User: The target is an anti-sigma factor antagonist from Lachnospiraceae.

Target sequence: MEYQIQENCLTVFMPKEVDHYSSEKIKQDADKLIQKKHIKHMIFDFKNTDFMDSSGIGVIMGRYRLLSIIGGEIWAVHVSERLKKTLLMSGVGKYIHVCEEEEVR

Starting antibody Fv: VH: QVQLVQSGAEVKKPGASVKVSCKAFGYTSTIYYIHWVRQAPGQGLEWVGWIYFFKGSTNYAQKFQGRVTMTRDTSISTAYMELSRLRSDDTAVYYCARQDLSYDDLDIWGQGTMVTVSS VL: DIQMTQSPSSVSASVGDRVTIACRASESISTQLNWYQQRPGKAPQLLIYAASNLASGVPSRFSGSGSGTDFTLTINSLQPEDFATYYCQQLFGLTATFGGGTKLEIK

Structure prediction before any mutation:
């Protein structure tokens, strides 16, 4: 899994398929970085993601629960039209910022 | 093997406070939530709140806001729940339960602590 | 807070029967719904997590389904040890809430 830290923001570059197995790895890696690096904000980058099941929703919401109580915010960026529908229908749109593929910065 | 052991039963009068403890055994991490859940006699489960054991940050059910305080002592792996201004309808078994940070469920439960509030 | 409505509140059934218990959330919780079994005088135990996954050691006669707001727990071919109270519980946002419970009694 690829990650980037810039100041207090952790970017997670989501894999091609976000399923049960990849989600477990993402959770473990992200939580270690959040603990060690004083992370406040997160970006989930879906540029290379073709598929996500409900385990991916768990990754997002678990990190939301952790960071929101310290005033942190979460973005899902480079989200395809299909994936945007999946994310918003799950109910996460009340909690995180969802940005489409063609949105810049 | 992970286990949660709670403090013993308490009998209190209305208006008093109670503090219940929950000690973790067999678990060296602090990267988990402790939830408190109560159950009045013959009734269902009612969520009271959680504490994130590593940071000590808390979130309480709205019903208990202003009356409940959750704390922890990382040096002895123990979480606490204190409920103030007790009423007779606070009579219940109080459970602590663990949520590992990587999961969205309560996988380990304490044995429960009976709190009786009577005049 | 997300409200959880569980039905029925009680059900009488015989060994070998199929029982279905419903749970409804007041807003979408994706698949972030758990089921717990509680025997009298005991702490609850995790039965199903993430709507449909059996916890370790749980027999295959138990199954869960649903997503969004509507969820079911099904027990196929009831056994004597299954007579207990069952609770659904959401853990999606910042809070956790339980359904009212379903007491499963022997007919």
């Amino acid at each position: 899994m690829e990650y980037q830290i810039q100041e207090n923001c952790l970017t997670v570059f989501m894999p091609k398929e976000v399923d049960h197995y990849s989600s477990e790895k993402i959770k473990q890696d992200a939580d270690k970085l959040i603990q060690k690096k004083h992370i406040k904000h997160m970006i989930f980058d879906f540029k290379n993601t073709d598929f996500m099941d409900s385990s991916g929703i768990g990754v997002i919401m678990g990190r939301y629960r952790l960071l929101s109580i310290i005033g942190g915010e979460i973005w899902a960026v480079h989200v395809s039209e299909r994936l945007k529908k999946t994310l918003l229908m799950s109910g996460v749109g009340k909690y995180i910022h969802v940005c489409e593929e063609e949105e810049v910065r | 093997q992970v286990q949660l052991v709670q403090s013993g039963a308490e009998v209190k009068k209305p208006g008093a406070s109670v503090k219940v403890s929950c000690k973790a055994f067999g678990y060296t991490s602090t990267i988990y939530y402790i939830h408190w859940v109560r159950q009045a006699p013959g009734q269902g489960l009612e969520w009271v709140g959680w504490i994130y054991f590593f940071k000590g940050s808390t979130n309480y059910a709205q019903k208990f806001q202003g009356r409940v305080t959750m704390t922890r002592d990382t040096s002895i792996s123990t979480a606490y729940m204190e409920l103030s201004r007790l009423r007779s309808d606070d009579t219940a078994v109080y459970y602590c339960a663990r949520q590992d940070l990587s999961y969205d469920d309560l996988d380990i439960w304490g044995q429960g602590t009976m709190v009786t509030v009577s005049s | 807070d997300i409200q959880m409505t569980q039905s029925p509140s009680s059900v009488s059934a015989s060994v070998g029967d199929r029982v279905t218990i419903a749970c409804r959330a007041s807003e979408s919780i994706s698949t972030q719904l758990n089921w717990y079994q509680q025997r009298p005088g005991k702490a609850p135990q995790l039965l199903i997590y993430a709507a449909s996954n059996l916890a370790s050691g749980v027999p295959s006669r138990f199954s869960g389904s649903g997503s969004g707001t509507d969820f079911t727990l099904t027990i196929n071919s009831l056994q004597p040890e299954d007579f207990a109270t069952y609770y659904c519980q959401q853990l999606f946002g910042l809070t956790a809430t339980f359904g009212g419970g379903t007491k499963l009694e022997i007919k």

Advisor: All structures and outcomes here are computed predictions, and none has been tested by experiment.

User: Numbering each chain sequentially, VH S102 in CDR-H3 makes a backbone hydrogen bond to the target's K27. What does VH S102->T do?

Advisor: It ranks far lower than the starting design, which remains the baseline. The variant has no reliable pose, so its contacts cannot be read. Threonine branches right beside the backbone, and that may disturb the loop shape that presents the hydrogen bond.

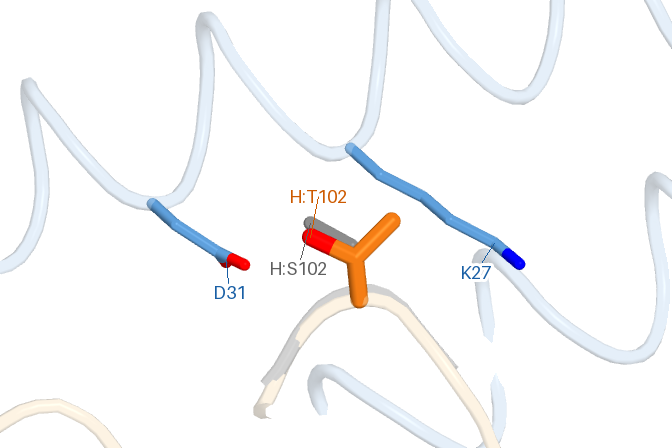
VH S102->T, with the old side chain in gray, the new one in orange, and target K27 and D31 in blue. Each close-up shows one of several predicted models, with close polar atoms joined by dashes; the description keeps to bonds found in a majority of the models.

User: VH I31 in CDR-H1 rests against target Q35. How does VH I31->L fare?

Advisor: It comes out ahead in the prediction and becomes the baseline. Leucine lies against the same Q35, so the contacts do not explain the gain. Its different shape may simply fit there more comfortably.

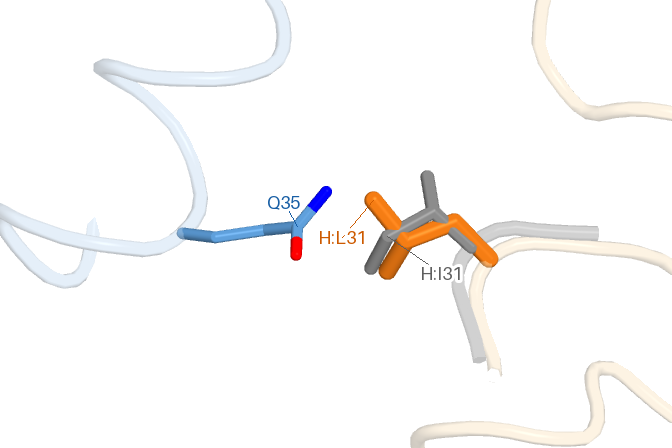
VH I31->L beside target Q35.

User: VL E27 in CDR-L1 forms a salt bridge with target K94. What about VL E27->Y?

Advisor: This mutation is predicted to weaken binding greatly and is dropped. The antibody can no longer be placed on the target with confidence. Tyrosine removes the negative charge facing the lysine and adds a bulky ring, and either could be responsible.

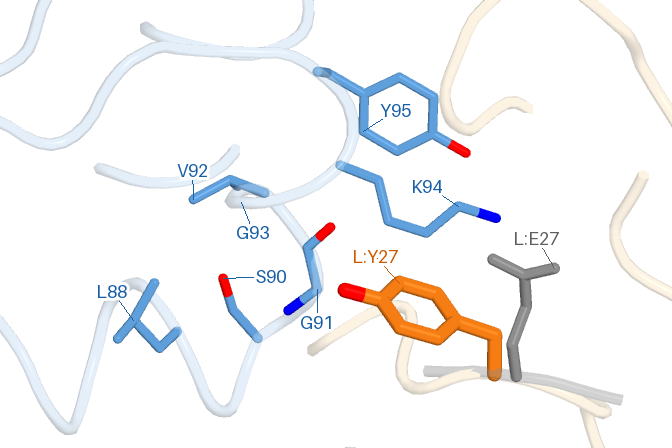
VL E27->Y laid onto the baseline pose, with target residues including S90, K94 and Y95.

User: VH S57 in CDR-H2 only grazes target I69. What happens with VH S57->G?

Advisor: The variant ranks higher and is carried forward. Glycine also makes little contact with I69, but other residues engage more. VH Y52 gains a hydrogen bond to target Q35 and packing against I69, while VL L94 meets target S68. Removing the side chain may give the loop room or flexibility to seat the nearby tyrosine better.

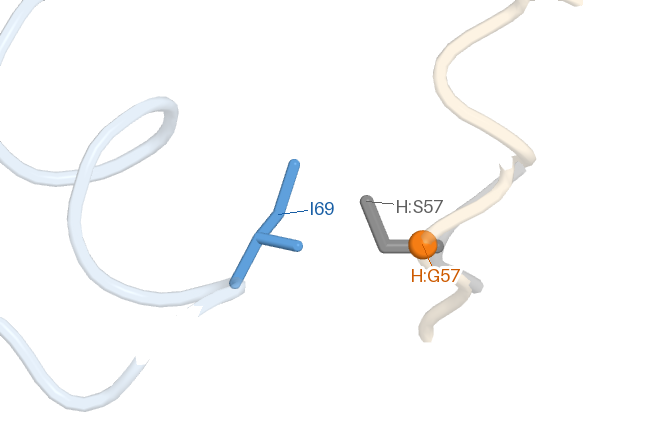
VH S57->G near target I69.

User: Returning to VL E27 and its salt bridge with target K94, how does VL E27->D compare?

Advisor: It comes out about level, so the baseline keeps glutamate. Aspartate preserves the salt bridge, and VH Y52 picks up packing against target Q35. The position appears to tolerate a shorter side chain when the negative charge stays.

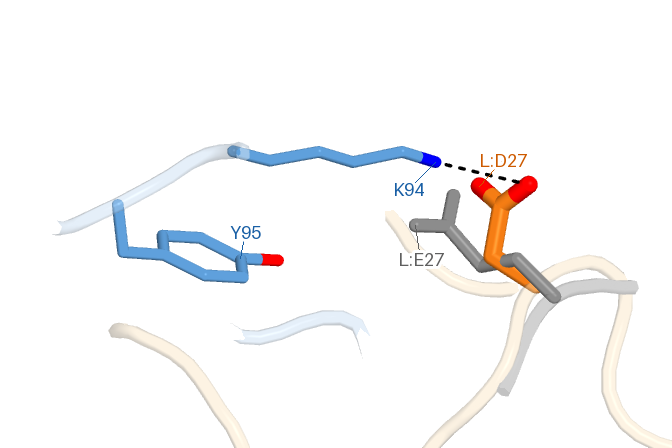
VL E27->D with target K94 and Y95.

User: VL G93 in CDR-L3 hydrogen bonds through its backbone to target R65. What is the effect of VL G93->V?

Advisor: It falls far behind in the prediction and is not kept. No dependable pose emerges. Glycine fits tight spaces and adopts backbone angles that are difficult for other residues, so valine may crowd the site or distort the loop.

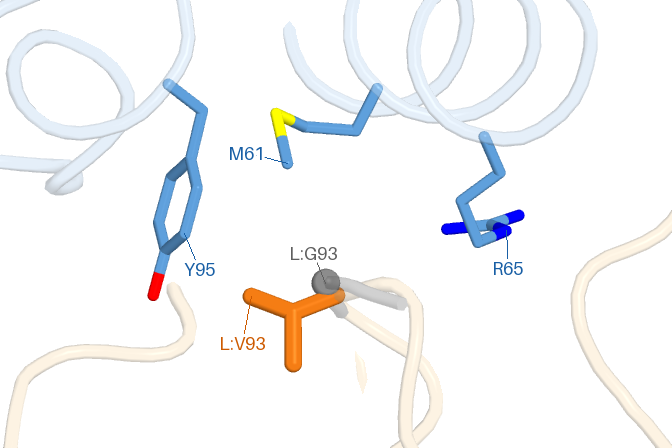
VL G93->V with target M61, R65 and Y95.

User: And VL G93->S, at that same backbone contact with target R65?

Advisor: It also ranks far lower, and glycine stays. Serine retains the backbone bond and even adds contact with target Y95, so the contacts alone do not account for the drop. Taken with valine, it suggests that even a small side chain strains this part of the loop.

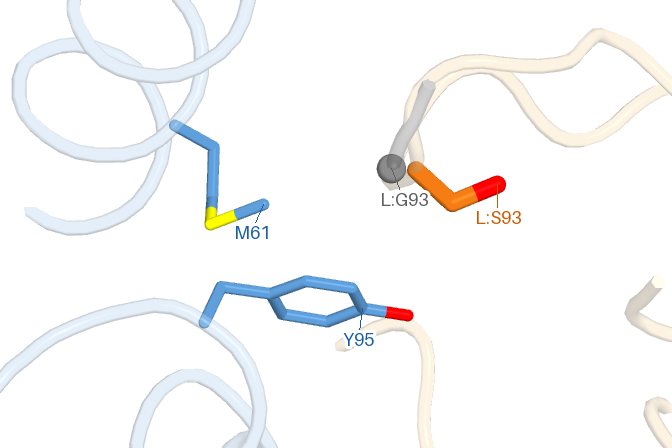
VL G93->S with target M61 and Y95.

User: What does VL E27->R do, replacing the glutamate paired with target K94?

Advisor: Binding is predicted to weaken sharply, and the baseline is unchanged. The pose is too uncertain to interpret, but arginine would put a positive charge near the lysine. Of the replacements tried here, only aspartate holds level, which points to negative charge as the feature that matters.

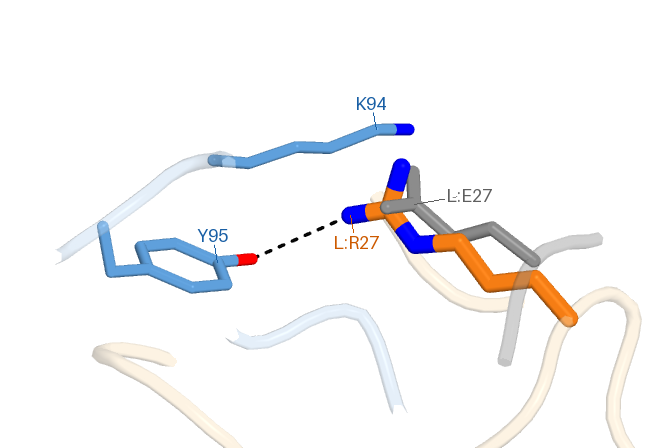
VL E27->R with target K94 and Y95.

User: VL T31 in CDR-L1 sits against target S54 and hydrogen bonds to it. How does VL T31->L do?

Advisor: It comes out behind in the prediction, so threonine is retained. Leucine still touches S54 but loses the hydrogen bond, and VL S30 loses its contact with target I57. A small polar side chain probably suits the target's serine better than a larger hydrophobic one.

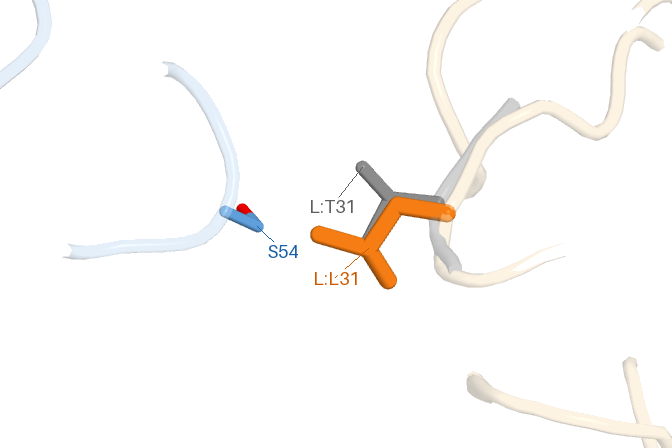
VL T31->L beside target S54.

User: VH Q99 in CDR-H3 makes only glancing contact with target R65. What about VH Q99->H?

Advisor: That variant ranks lower and is set aside. Histidine presses against R65, and VH Y33 gains a hydrogen bond to the backbone of target L66. However, VL L91 loses its packing against R65, and VL S30 loses target I57. The ring may disrupt the arrangement around the arginine, costing more than the new contacts return.

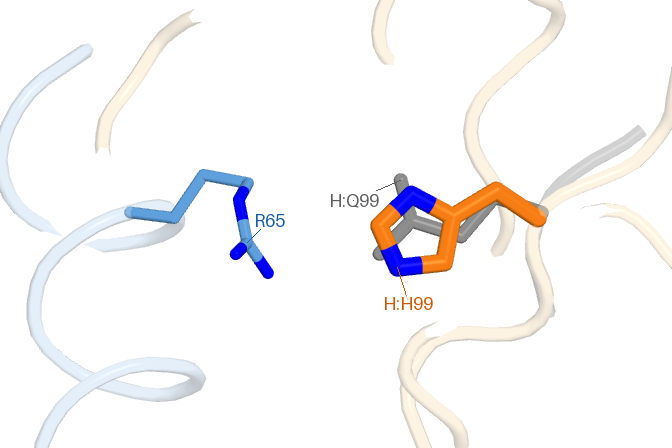
VH Q99->H beside target R65.

User: VH S102 has its backbone hydrogen bond to target K27. What happens with VH S102->Q?

Advisor: It is predicted to strengthen binding and joins the baseline. Glutamine keeps that bond, lies along target K27 and Q28, and adds hydrogen bonds to the K27 backbone and to target D31. Its length probably lets the amide reach partners on this helix that serine cannot, and unlike threonine it has no branch next to the backbone.

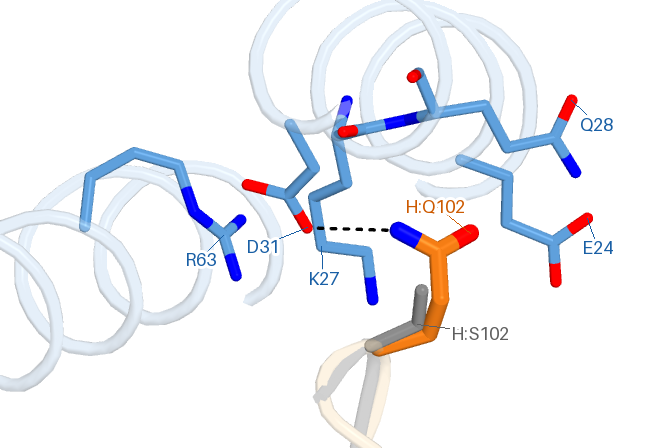
VH S102->Q with target E24, K27, Q28, D31 and R63.

User: VH D104 in CDR-H3 forms a salt bridge with target R65. How does VH D104->N compare?

Advisor: It comes out far behind in the prediction, and aspartate stays. The antibody shifts to a different pose, where the asparagine touches and hydrogen bonds to target E7 and N8, outside the original site. Asparagine is nearly the same shape as aspartate but neutral, which suggests that the charge helps hold the original pose.

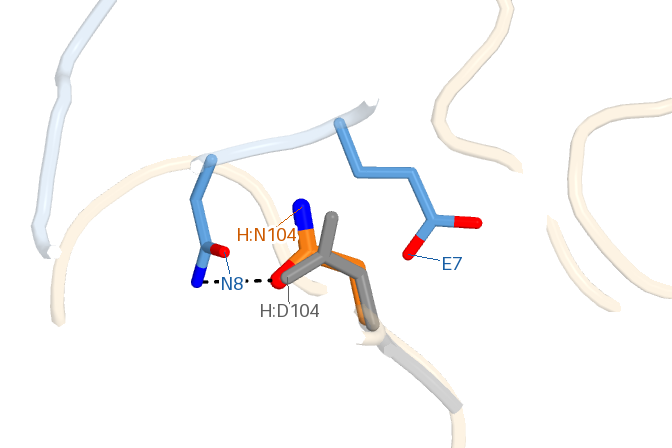
VH D104->N with target E7 and N8, the baseline antibody laid onto the variant's pose.

User: VH L101 in CDR-H3 nestles against target D31 and L66, with a backbone hydrogen bond to target R63. What does VH L101->Y do?

Advisor: It is predicted to weaken binding, so leucine remains. Tyrosine keeps only the D31 contact. Elsewhere, VH Y52 and F54 lose their interactions with target Q35, and VH Q102 comes away from target Q28. The larger ring probably fits poorly in leucine's space and displaces its neighbors.

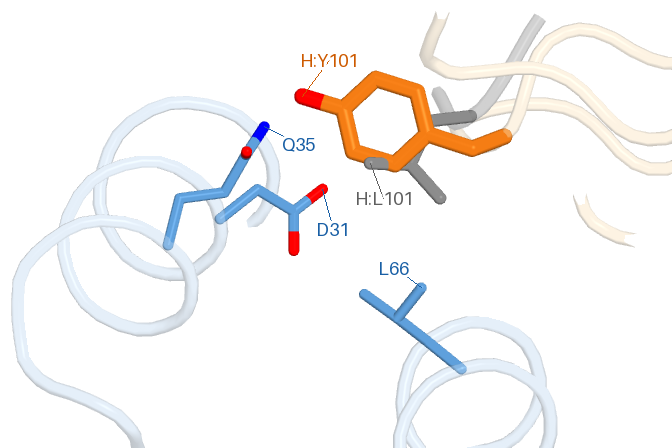
VH L101->Y with target D31, Q35 and L66.

User: VH F54 in CDR-H2 leans on target Q35. How does VH F54->T fare?

Advisor: It ranks about the same, and the baseline keeps phenylalanine. Threonine hardly reaches Q35, which suggests that the ring's contact contributes little.

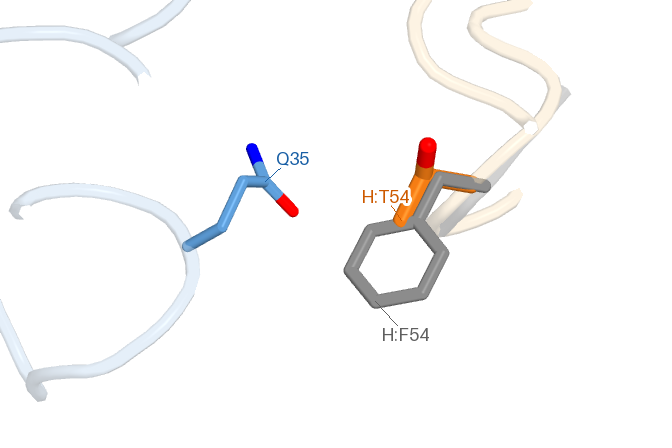
VH F54->T near target Q35.

User: VL Q32 in CDR-L1 lightly brushes target G58 and M61. What about VL Q32->Y?

Advisor: The prediction is essentially unchanged, and the mutation is not adopted. Tyrosine hydrogen bonds to the backbones of target S54 and G58 and lies against I57 and G58. Meanwhile, VL F92 gains target I57 but loses target V92. The added contacts bring no clear benefit, perhaps because accommodating the ring has a cost of its own.

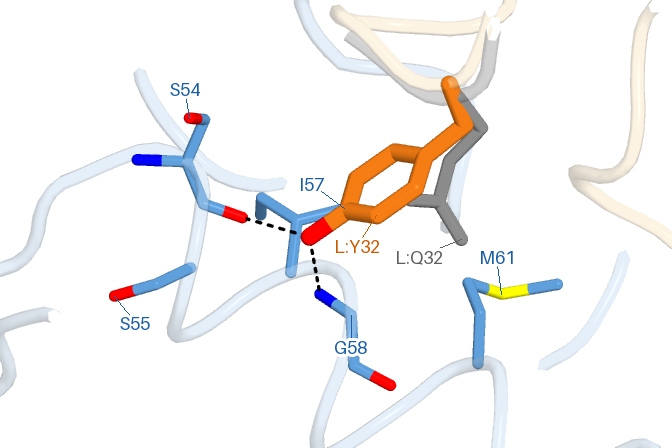
VL Q32->Y with target S54, S55, I57, G58 and M61.

User: Back at VH F54, whose ring contacts target Q35, what does VH F54->N do?

Advisor: It comes out roughly even, so phenylalanine stays again. Asparagine only skims Q35, and both the packing of VH L31 and the hydrogen bond of VH Y52 to that residue disappear. Together with threonine, this suggests a forgiving part of the interface.

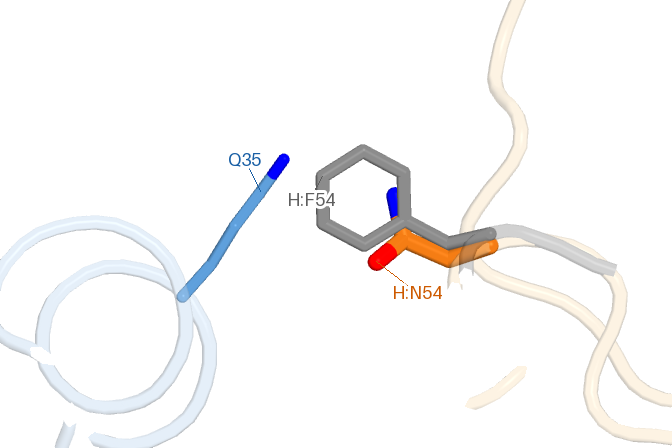
VH F54->N near target Q35.

User: And VH D104->H, in place of the aspartate that pairs with target R65?

Advisor: It ranks far lower and is discarded, with no trustworthy pose to inspect. Histidine is bulkier and has no negative charge. As with asparagine, losing the salt bridge is the likely cause.

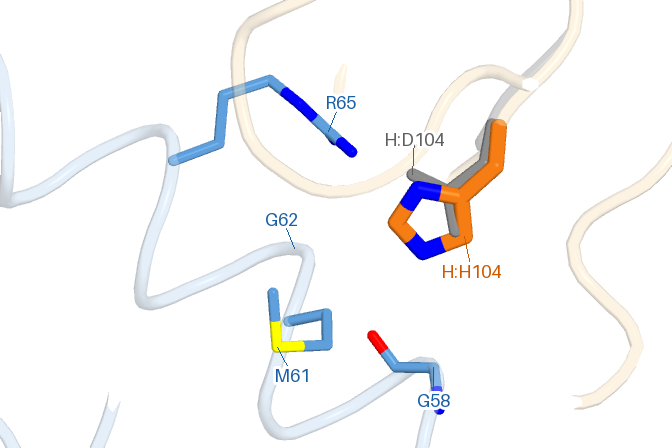
VH D104->H laid onto the baseline pose, with target G58, M61, G62 and R65.

User: Which design ranks highest overall?

Advisor: The one carrying VH I31->L + VH S57->G + VH S102->Q. It comes out far ahead of the starting design, and its interface is predicted with confidence.

Its sequence: VH: QVQLVQSGAEVKKPGASVKVSCKAFGYTSTLYYIHWVRQAPGQGLEWVGWIYFFKGGTNYAQKFQGRVTMTRDTSISTAYMELSRLRSDDTAVYYCARQDLQYDDLDIWGQGTMVTVSS VL: DIQMTQSPSSVSASVGDRVTIACRASESISTQLNWYQQRPGKAPQLLIYAASNLASGVPSRFSGSGSGTDFTLTINSLQPEDFATYYCQQLFGLTATFGGGTKLEIK

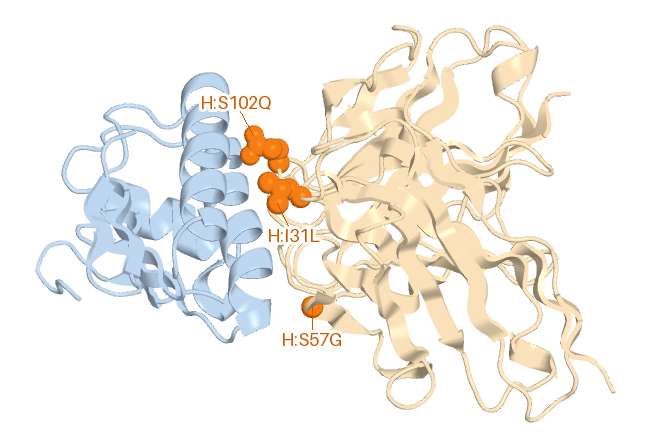
The whole final complex, with the target in pale blue, the antibody in pale orange, and side chains that differ from the start as orange spheres.

User: What does this target want from a binder?

Advisor: The predictions favor an interface built around target R65. VH D104 supplies a negative charge, the backbone of VL L91, F92 and G93 supplies hydrogen bonds, and VH Y33 and W50 and VL L91 and L94 pack around the arginine. They also favor an acidic residue at VL 27 facing target K94, glycine at VL 93, and a small hydrogen bonding side chain at VL 31 for target S54.

Along the target helix bearing K27, D31 and Q35, the preferred choices are leucine at VH 31 and VH 101 and the long, polar glutamine at VH 102. Glycine is favored at VH 57, apparently because it helps VH Y52 engage. VH 54 accepts smaller polar residues and VL 32 accepts tyrosine, with no clear gain.

The predictions disfavor removing the negative charge at VH 104 or VL 27, adding a side chain at VL 93, or placing threonine at VH 102. Bulkier replacements at VH 99, VH 101 and VL 31 also rank lower, and each costs contacts elsewhere in the interface.